# Mutating a minibinder against a blue copper domain protein

A tryptophan on a short helix sits beside an exposed β-strand in our target, a blue (type 1) copper domain-containing protein from Actinomycetes.

Target sequence: MANAWAAQGNTYSLHTGDPGAAGTANEATGGGYSRQNTTWGSASAGTVTGSQITFTVVAGSYTHMCRWNGSTLLNVFDTTDAIVNPAGEVKVTPSYTYTGD

Starting minibinder, 86 residues: SDKETFSFNLEYPGGTKEFSITEDLDTGEMTGNLSKSTPDGKKEVDAKITKDGDYLKVYDEKNNKEAKAKAKTMSAAQKAVQKLLQ

Structure prediction before any mutation:
């Protein structure tokens, strides 16, 4: 289950507010920002962990992330306000667990 | 019952955060954990999240604090857990 979830997509975007239904609203801009790709490990005990990804961004409050397969939105996450001041980096290590009864 | 957990570890100039939220797919009951470390110290919340009509009720039993989220999405649950730190 976790491996299949991970295989759906490995691209993340970072947002200063609600990304909206299409996932494209409030995406970070400037400062060398681009979407970042994690490398998923193999599931162990139902858990997959992605490699740490680094967003380089201007100063701001980054509140949401989205996961993508190419241009196809997969997930929207409210990641907590990561307040960046001055311009710098937001580093993210994503993880997913599926457990059955 | 089947459960899903979404987790993030964040590092940024102002500190670090670890966040996880687990949903029981049979009942819809959720639990959340948020740990935030800054130069001022570390804060942590363990919360229970239940559905209350069109809202999620988020309750930190240890500190007797409550928050509500207007939507039932995982993102709304995550945001409600964060409010308990404020």

Nothing here is measured in a lab: the structures are computed, and each effect is judged by how a prediction model rates the interface.

The binder's first strand pairs with the target's backbone from Lys91 to Thr99, placing binder Phe6 against that tryptophan, Trp5. The binder's helix meets target Asp78 and Thr80. Each step mutates the current lead, the best binder so far. Because mutations come in groups, explanations of their effects are inferences.

## Step 1: Leu10Gln/Glu11Ser

Leu10Gln/Glu11Ser ranks about level with the starting design and is set aside. On the first strand, Gln10 rests against target Val92, which leucine only grazed. Ser11 keeps the backbone hydrogen bond to target Lys91, a link that needs no particular side chain.

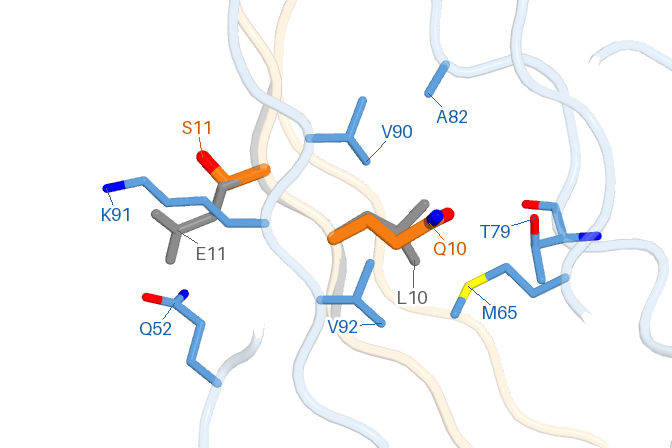
Leu10Gln/Glu11Ser near target Lys91 and Val92, with old side chains gray, new ones orange and target residues blue. Each close-up shows one of several predicted models, with close polar atoms joined by dashes; the description keeps to bonds found in a majority of the models.

## Step 2: Phe6Tyr/Thr50Gln

Phe6Tyr/Thr50Gln is predicted to be harmless, but the lead stays unchanged. Tyrosine meets the same target aromatics as phenylalanine (Trp5, Phe77 and Tyr96), suggesting there is room for its hydroxyl. Position 50, on the fourth strand, makes no lasting target contact either way.

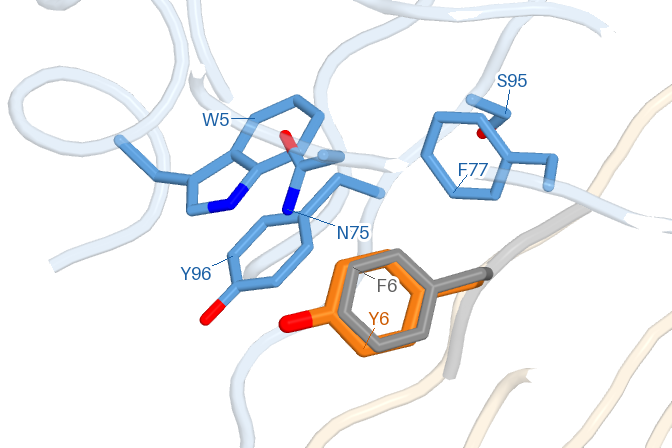
Phe6Tyr beside target Trp5, Phe77 and Tyr96.

## Step 3: Thr5Glu/Phe8Glu

Predicted binding is about the same with Thr5Glu/Phe8Glu, which is not kept. Glu5 preserves the backbone pairing with target Thr97. Phe8 lay among target Tyr12, Met65, Phe77, Val92 and Pro94, whereas glutamate retains only Met65. Binder Leu10 gains target Val92, but the contacts do not fully explain why a charge is tolerated in this hydrophobic patch.

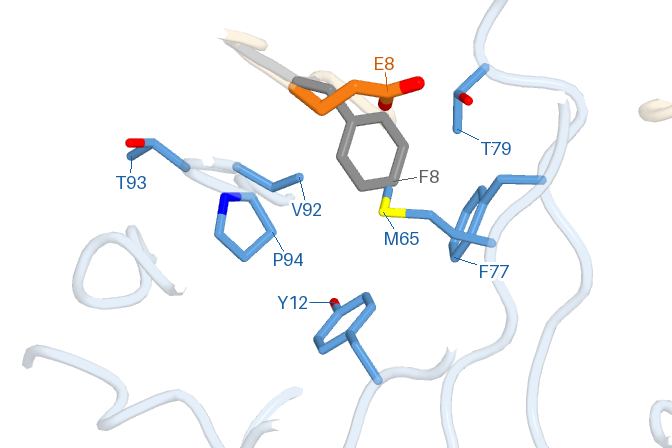
Phe8Glu with target Met65, Phe77, Val92 and Pro94.

## Step 4: Asp2Tyr/Asn9Ile/Lys79Thr

Asp2Tyr/Asn9Ile/Lys79Thr makes little difference to the ranking, so the lead stands. Tyr2 lies against target Tyr98 and Gly100 but loses aspartate's hydrogen bond to the former, while Ile9 maintains the strand pairing. On the helix, the new threonine hydrogen-bonds to target Asp78 as binder Gln82 releases that side chain, perhaps an even trade.

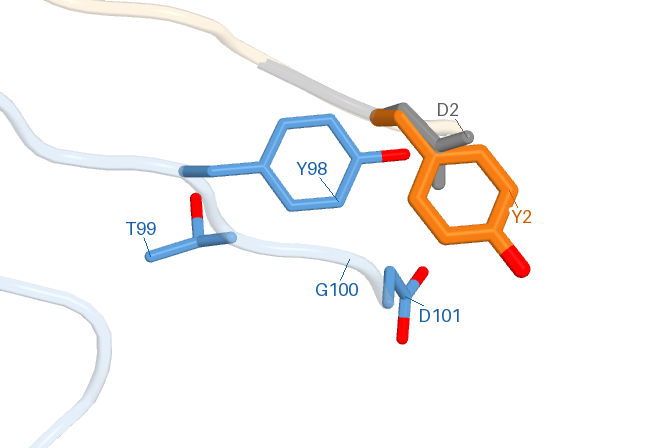
Asp2Tyr near target Tyr98 and Gly100.

## Step 5: Glu4Leu/Ser7Ile/Lys17Tyr

Glu4Leu/Ser7Ile/Lys17Tyr is predicted to bind far worse and is dropped. The binder can no longer be placed reliably, leaving only the old contacts to read. Glu4 hydrogen-bonded to target Tyr96, Ser7 paired with target Ser95, and Lys17 reached the backbone of target Asp81. Losing the polar side-chain links may contribute.

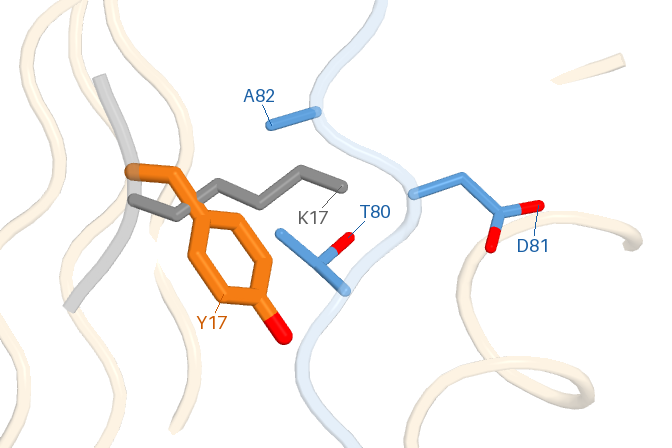
Lys17Tyr with target Thr80, Asp81 and Ala82.

## Step 6: Phe19Leu/Lys79Ala

Phe19Leu/Lys79Ala is predicted to stabilize the complex and becomes the current lead. From the second strand, Leu19 touches target Thr79, where phenylalanine had no consistent contact. Ala79 gives up lysine's contact with target Asp78, which now hydrogen-bonds to binder Ser75 while losing bonds from binder Gln78 and Gln82. Smaller side chains may let the helix settle differently.

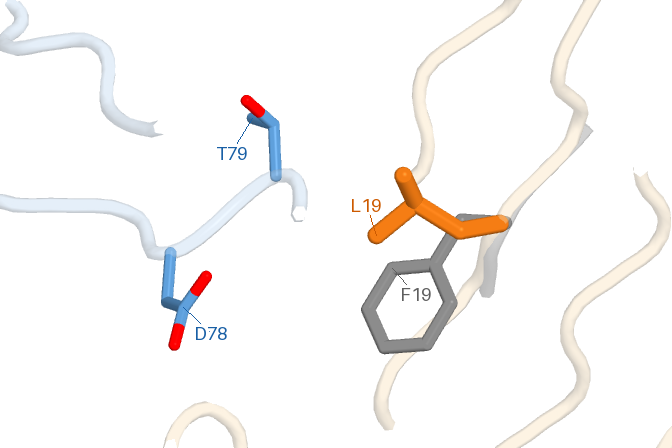
Phe19Leu beside target Asp78 and Thr79.

## Step 7: Asp2Glu/Lys36Tyr

Asp2Glu/Lys36Tyr ranks alongside the current lead without replacing it. Glu2 keeps aspartate's charge, along with its hydrogen bond and contact with target Tyr98. On the third strand, Lys36 only brushed target Asp81 and tyrosine finds no stable partner, so little changes there.

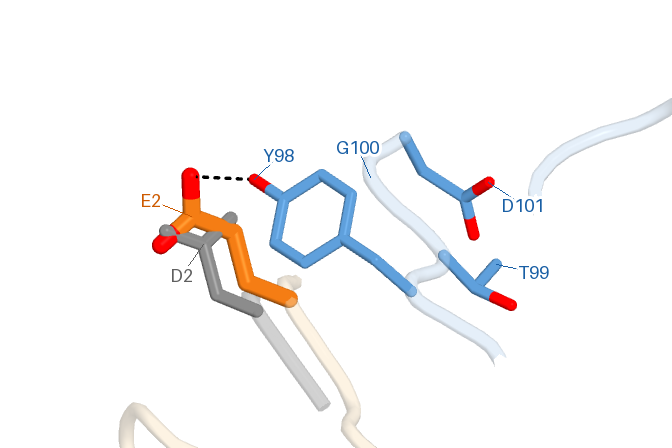
Asp2Glu near target Tyr98 through Asp101.

## Step 8: Lys36Val/Ala71Gly

With Lys36Val/Ala71Gly, the design is expected to be a stronger binder, and both mutations carry forward. Neither new residue holds a target contact, so the effect appears indirect. Valine suits strands, and glycine frees a loop. Elsewhere, binder Ser75 and Gln78 come against target Phe77, and binder Leu10 reaches target Thr80.

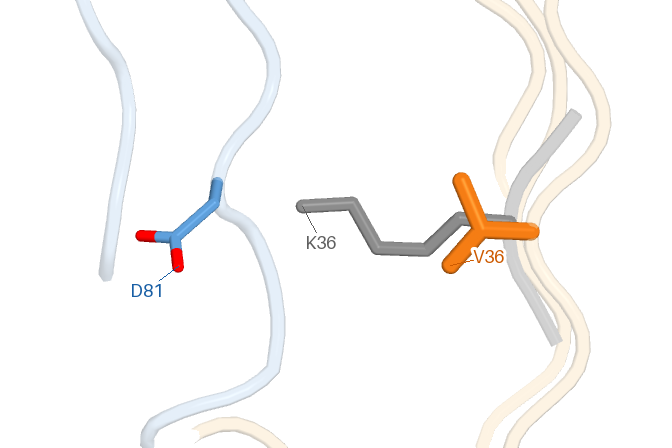
Lys36Val with target Asp81.

## Step 9: Glu4Lys/Phe6Arg/Phe8Asp

Glu4Lys/Phe6Arg/Phe8Asp ranks far lower and is discarded. No trustworthy bound structure emerges. The phenylalanines covered a largely hydrophobic target surface including Trp5, Met65, Phe77 and Pro94, where burying charges at both positions is probably costly. The charge reversal at position 4 also removes the glutamate that bonded to target Tyr96.

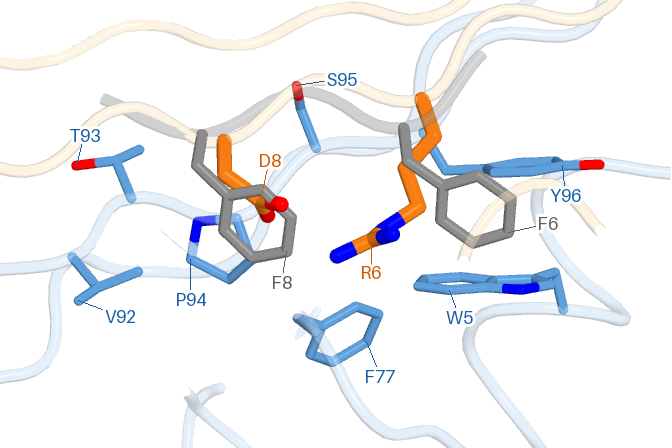
Phe6Arg/Phe8Asp with target Trp5, Phe77, Pro94 and Tyr96.

## Step 10: Ser1Met/Gln82Ser

Ser1Met/Gln82Ser is predicted to be harmful and is left behind. Met1 loses the terminal hydrogen bond to target Asp101. Ser82 bonds to target Thr80 but seems too short to reach target Asp78, whose backbone and side chain glutamine both held. Binder Phe8 also slips away from target Phe77 and Pro94.

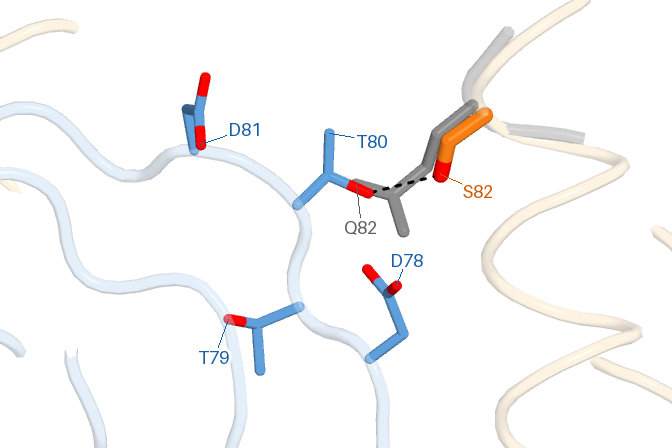
Gln82Ser near target Asp78 and Thr80.

## Step 11: Asp2Ala/Phe6Tyr/Tyr12Arg

Asp2Ala/Phe6Tyr/Tyr12Arg is predicted to bind better and takes over as the current lead. Ala2 still touches target Tyr98, without a hydrogen bond, and Tyr6 keeps the aromatic contacts. Position 12 shifts from target Ala82 to Ile83, while binder Leu10 gains target Thr79 and Ala82. Since Phe6Tyr was part of a neutral pair in step 2, arginine is a plausible contributor, though it is not isolated.

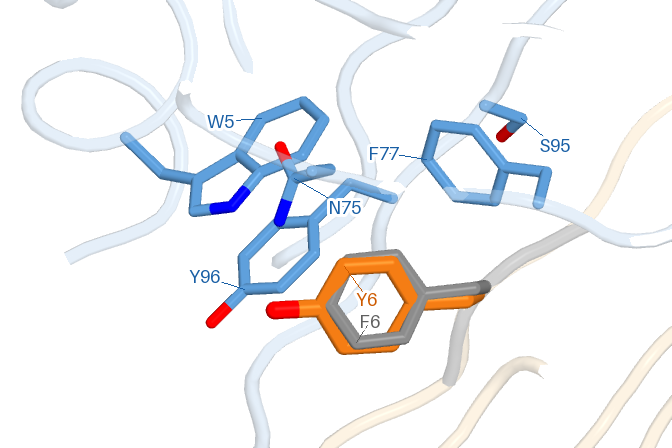
Phe6Tyr among target Trp5, Asn75, Phe77 and Tyr96.

## Step 12: Tyr6Glu/Leu25Ala

The ranking hardly moves with Tyr6Glu/Leu25Ala, and the lead is retained. Glu6 still lies against target Trp5 and Tyr96 but leaves Phe77, which binder Phe8 picks up, possibly in compensation. Similarly, as the loop residue at position 25 loses target Tyr98, binder Glu4 gains it.

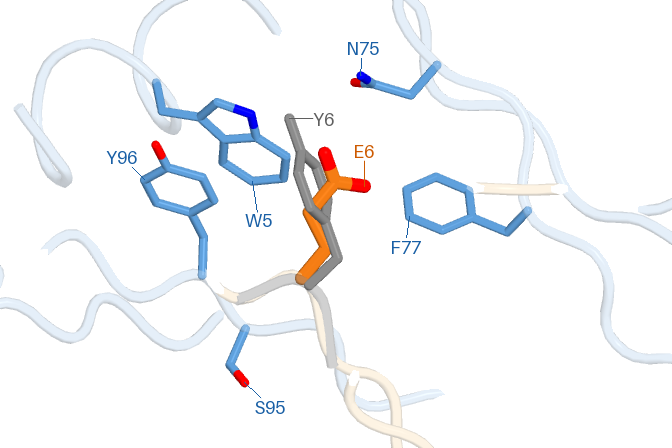
Tyr6Glu beside target Trp5, Phe77 and Tyr96.

## Step 13: Glu4Tyr/Phe8Trp

Glu4Tyr/Phe8Trp is predicted to destabilize the complex and is not adopted. Trp8 adds target Phe77 to the existing contacts with Met65 and Thr79. However, Tyr4 lacks glutamate's hydrogen bond to target Tyr96, and binder Gln82 loses its bond to the side chain of target Asp78. Extra aromatic surface apparently does not make up for these losses.

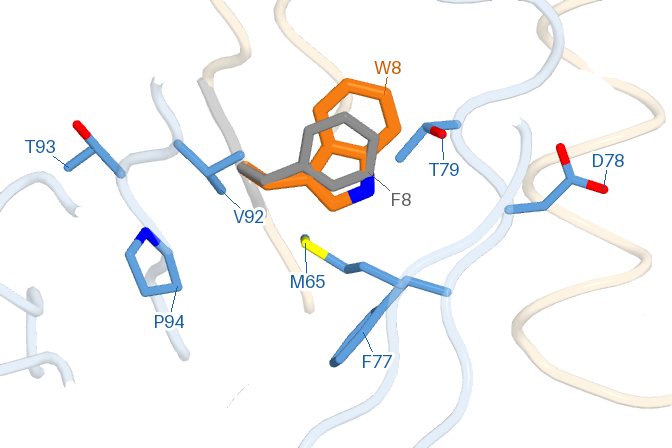
Phe8Trp with target Met65, Phe77 and Thr79.

## Step 14: Arg12Tyr/Gln82Asn

A much weaker binder is expected from Arg12Tyr/Gln82Asn, so the lead holds. Tyr12 returns from target Ile83 to Ala82, and binder Leu10 loses target Ala82 and Val90. Asparagine, a methylene shorter than glutamine, still bonds to the side chain of target Asp78 but no longer to its backbone or to target Thr80. Reach may matter as much as the amide itself.

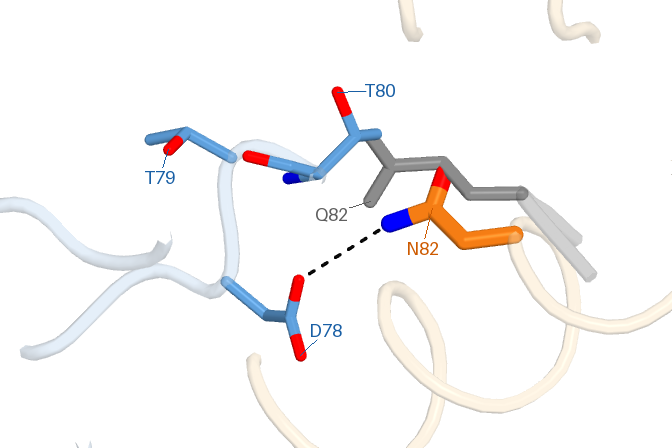
Gln82Asn near target Asp78, Thr79 and Thr80.

## Step 15: Thr5Tyr/Arg12Trp/Ala79Lys

Thr5Tyr/Arg12Trp/Ala79Lys is predicted to be neutral and is not carried forward. Tyr5 adds contact with target Thr97, Trp12 spans target Ala82 and Ile83, and Lys79 touches target Asp78 as alanine does in the lead. Binder Leu10 loses target Ala82 and Val92, which may cancel the gains.

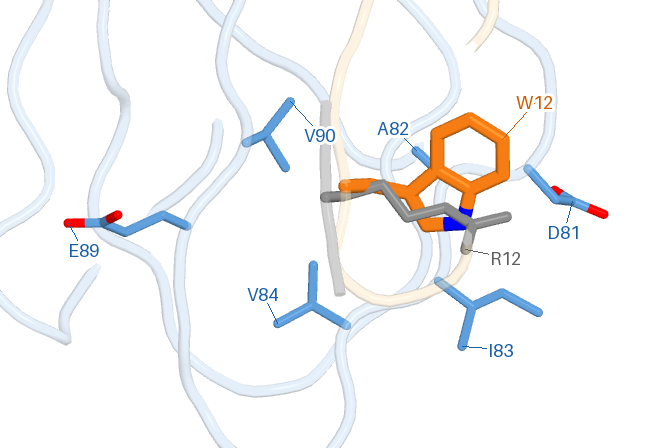
Arg12Trp beside target Ala82, Ile83 and Val84.

## Step 16: Phe8Ala/Gln78Gly

Phe8Ala/Gln78Gly is predicted to be very harmful and is rejected. Alanine only skims the surface around target Met65 that phenylalanine covered. Gly78 loses glutamine's contact with target Phe77 and its hydrogen bond to the backbone of target Asp78. Glycine may also loosen the helix, so both strand and helix could suffer.

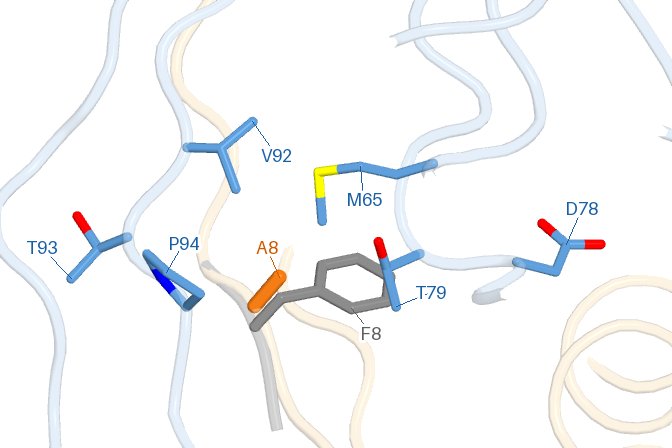
Phe8Ala with target Met65, Thr79, Val92 and Pro94.

## Step 17: Asn9Leu/Gln78Ile

Asn9Leu/Gln78Ile ranks far below the current lead, which remains. Leu9 keeps the backbone pairing with target Thr93 and also leans against it. Ile78 touches target Asp78 and Thr79, but its side chain cannot replace glutamine's hydrogen bond, and binder Leu10 loses target Thr79, Ala82 and Val90. A hydrophobic residue at position 9 was tolerated in step 4, making Gln78Ile the likelier cause.

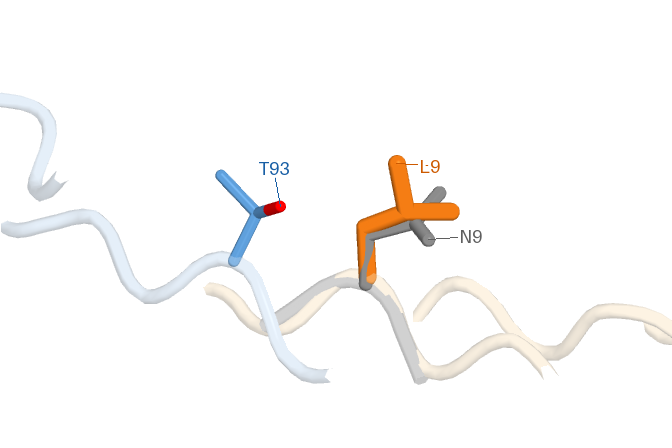
Asn9Leu beside target Thr93.

## Step 18: Tyr6Val/Arg12Tyr

Tyr6Val/Arg12Tyr is predicted to bind worse and is not kept. The smaller Val6 retains target Phe77 and Tyr96 but no longer reaches Trp5. As in step 14, Tyr12 moves to target Ala82 while binder Leu10 loses target Ala82 and Val90. Either mutation could account for the decline.

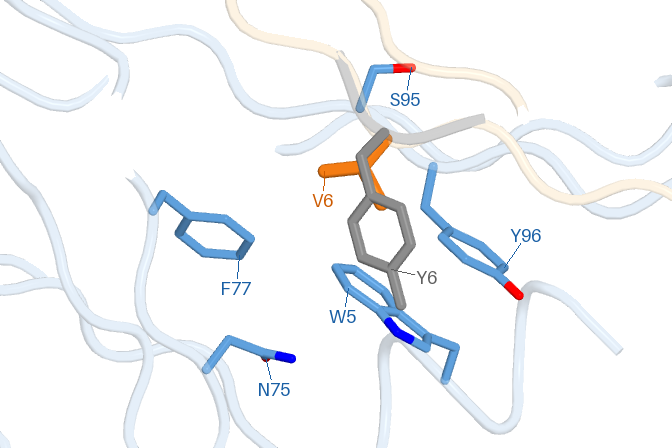
Tyr6Val near target Trp5, Phe77 and Tyr96.

## The resulting design

The best design overall is the lead from step 11. It carries Asp2Ala/Phe6Tyr/Tyr12Arg/Phe19Leu/Lys36Val/Ala71Gly/Lys79Ala, ranks far higher than the start and has a confidently predicted interface.

Final sequence: SAKETYSFNLERPGGTKELSITEDLDTGEMTGNLSVSTPDGKKEVDAKITKDGDYLKVYDEKNNKEAKAKGKTMSAAQAAVQKLLQ

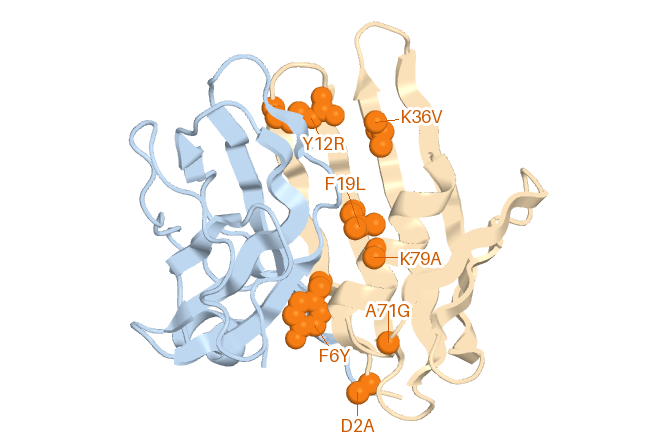
The final complex, with the target pale blue, the binder pale orange and side chains that differ from the start as orange spheres.

## What this target wants from a binder

The predictions favor a strand whose positions 3, 5, 7, 9 and 11 pair with target Thr99, Thr97, Ser95, Thr93 and Lys91. These bonds use the backbone, and positions 5, 9 and 11 each accept other side chains in some variants.

Between them, the favored pattern is glutamate at 4 to hydrogen-bond with target Tyr96, phenylalanine or tyrosine at 6 against target Trp5, phenylalanine at 8 over target Met65, and leucine at 10 near target Val90 and Val92. At 12, designs with arginine or tryptophan reaching target Ile83 rank above those with tyrosine. On the helix, the predictions favor glutamines at 78 and 82, long enough to hydrogen-bond with the backbone of target Asp78.

Every variant replacing binder Glu4, Gln78 or Gln82 ranks lower, although always with other mutations present, so these residues are best preserved. Glutamate is tolerated at 6 or at 8 in separate variants, but the predictions caution against charging both positions together or shrinking either to a small hydrophobic side chain.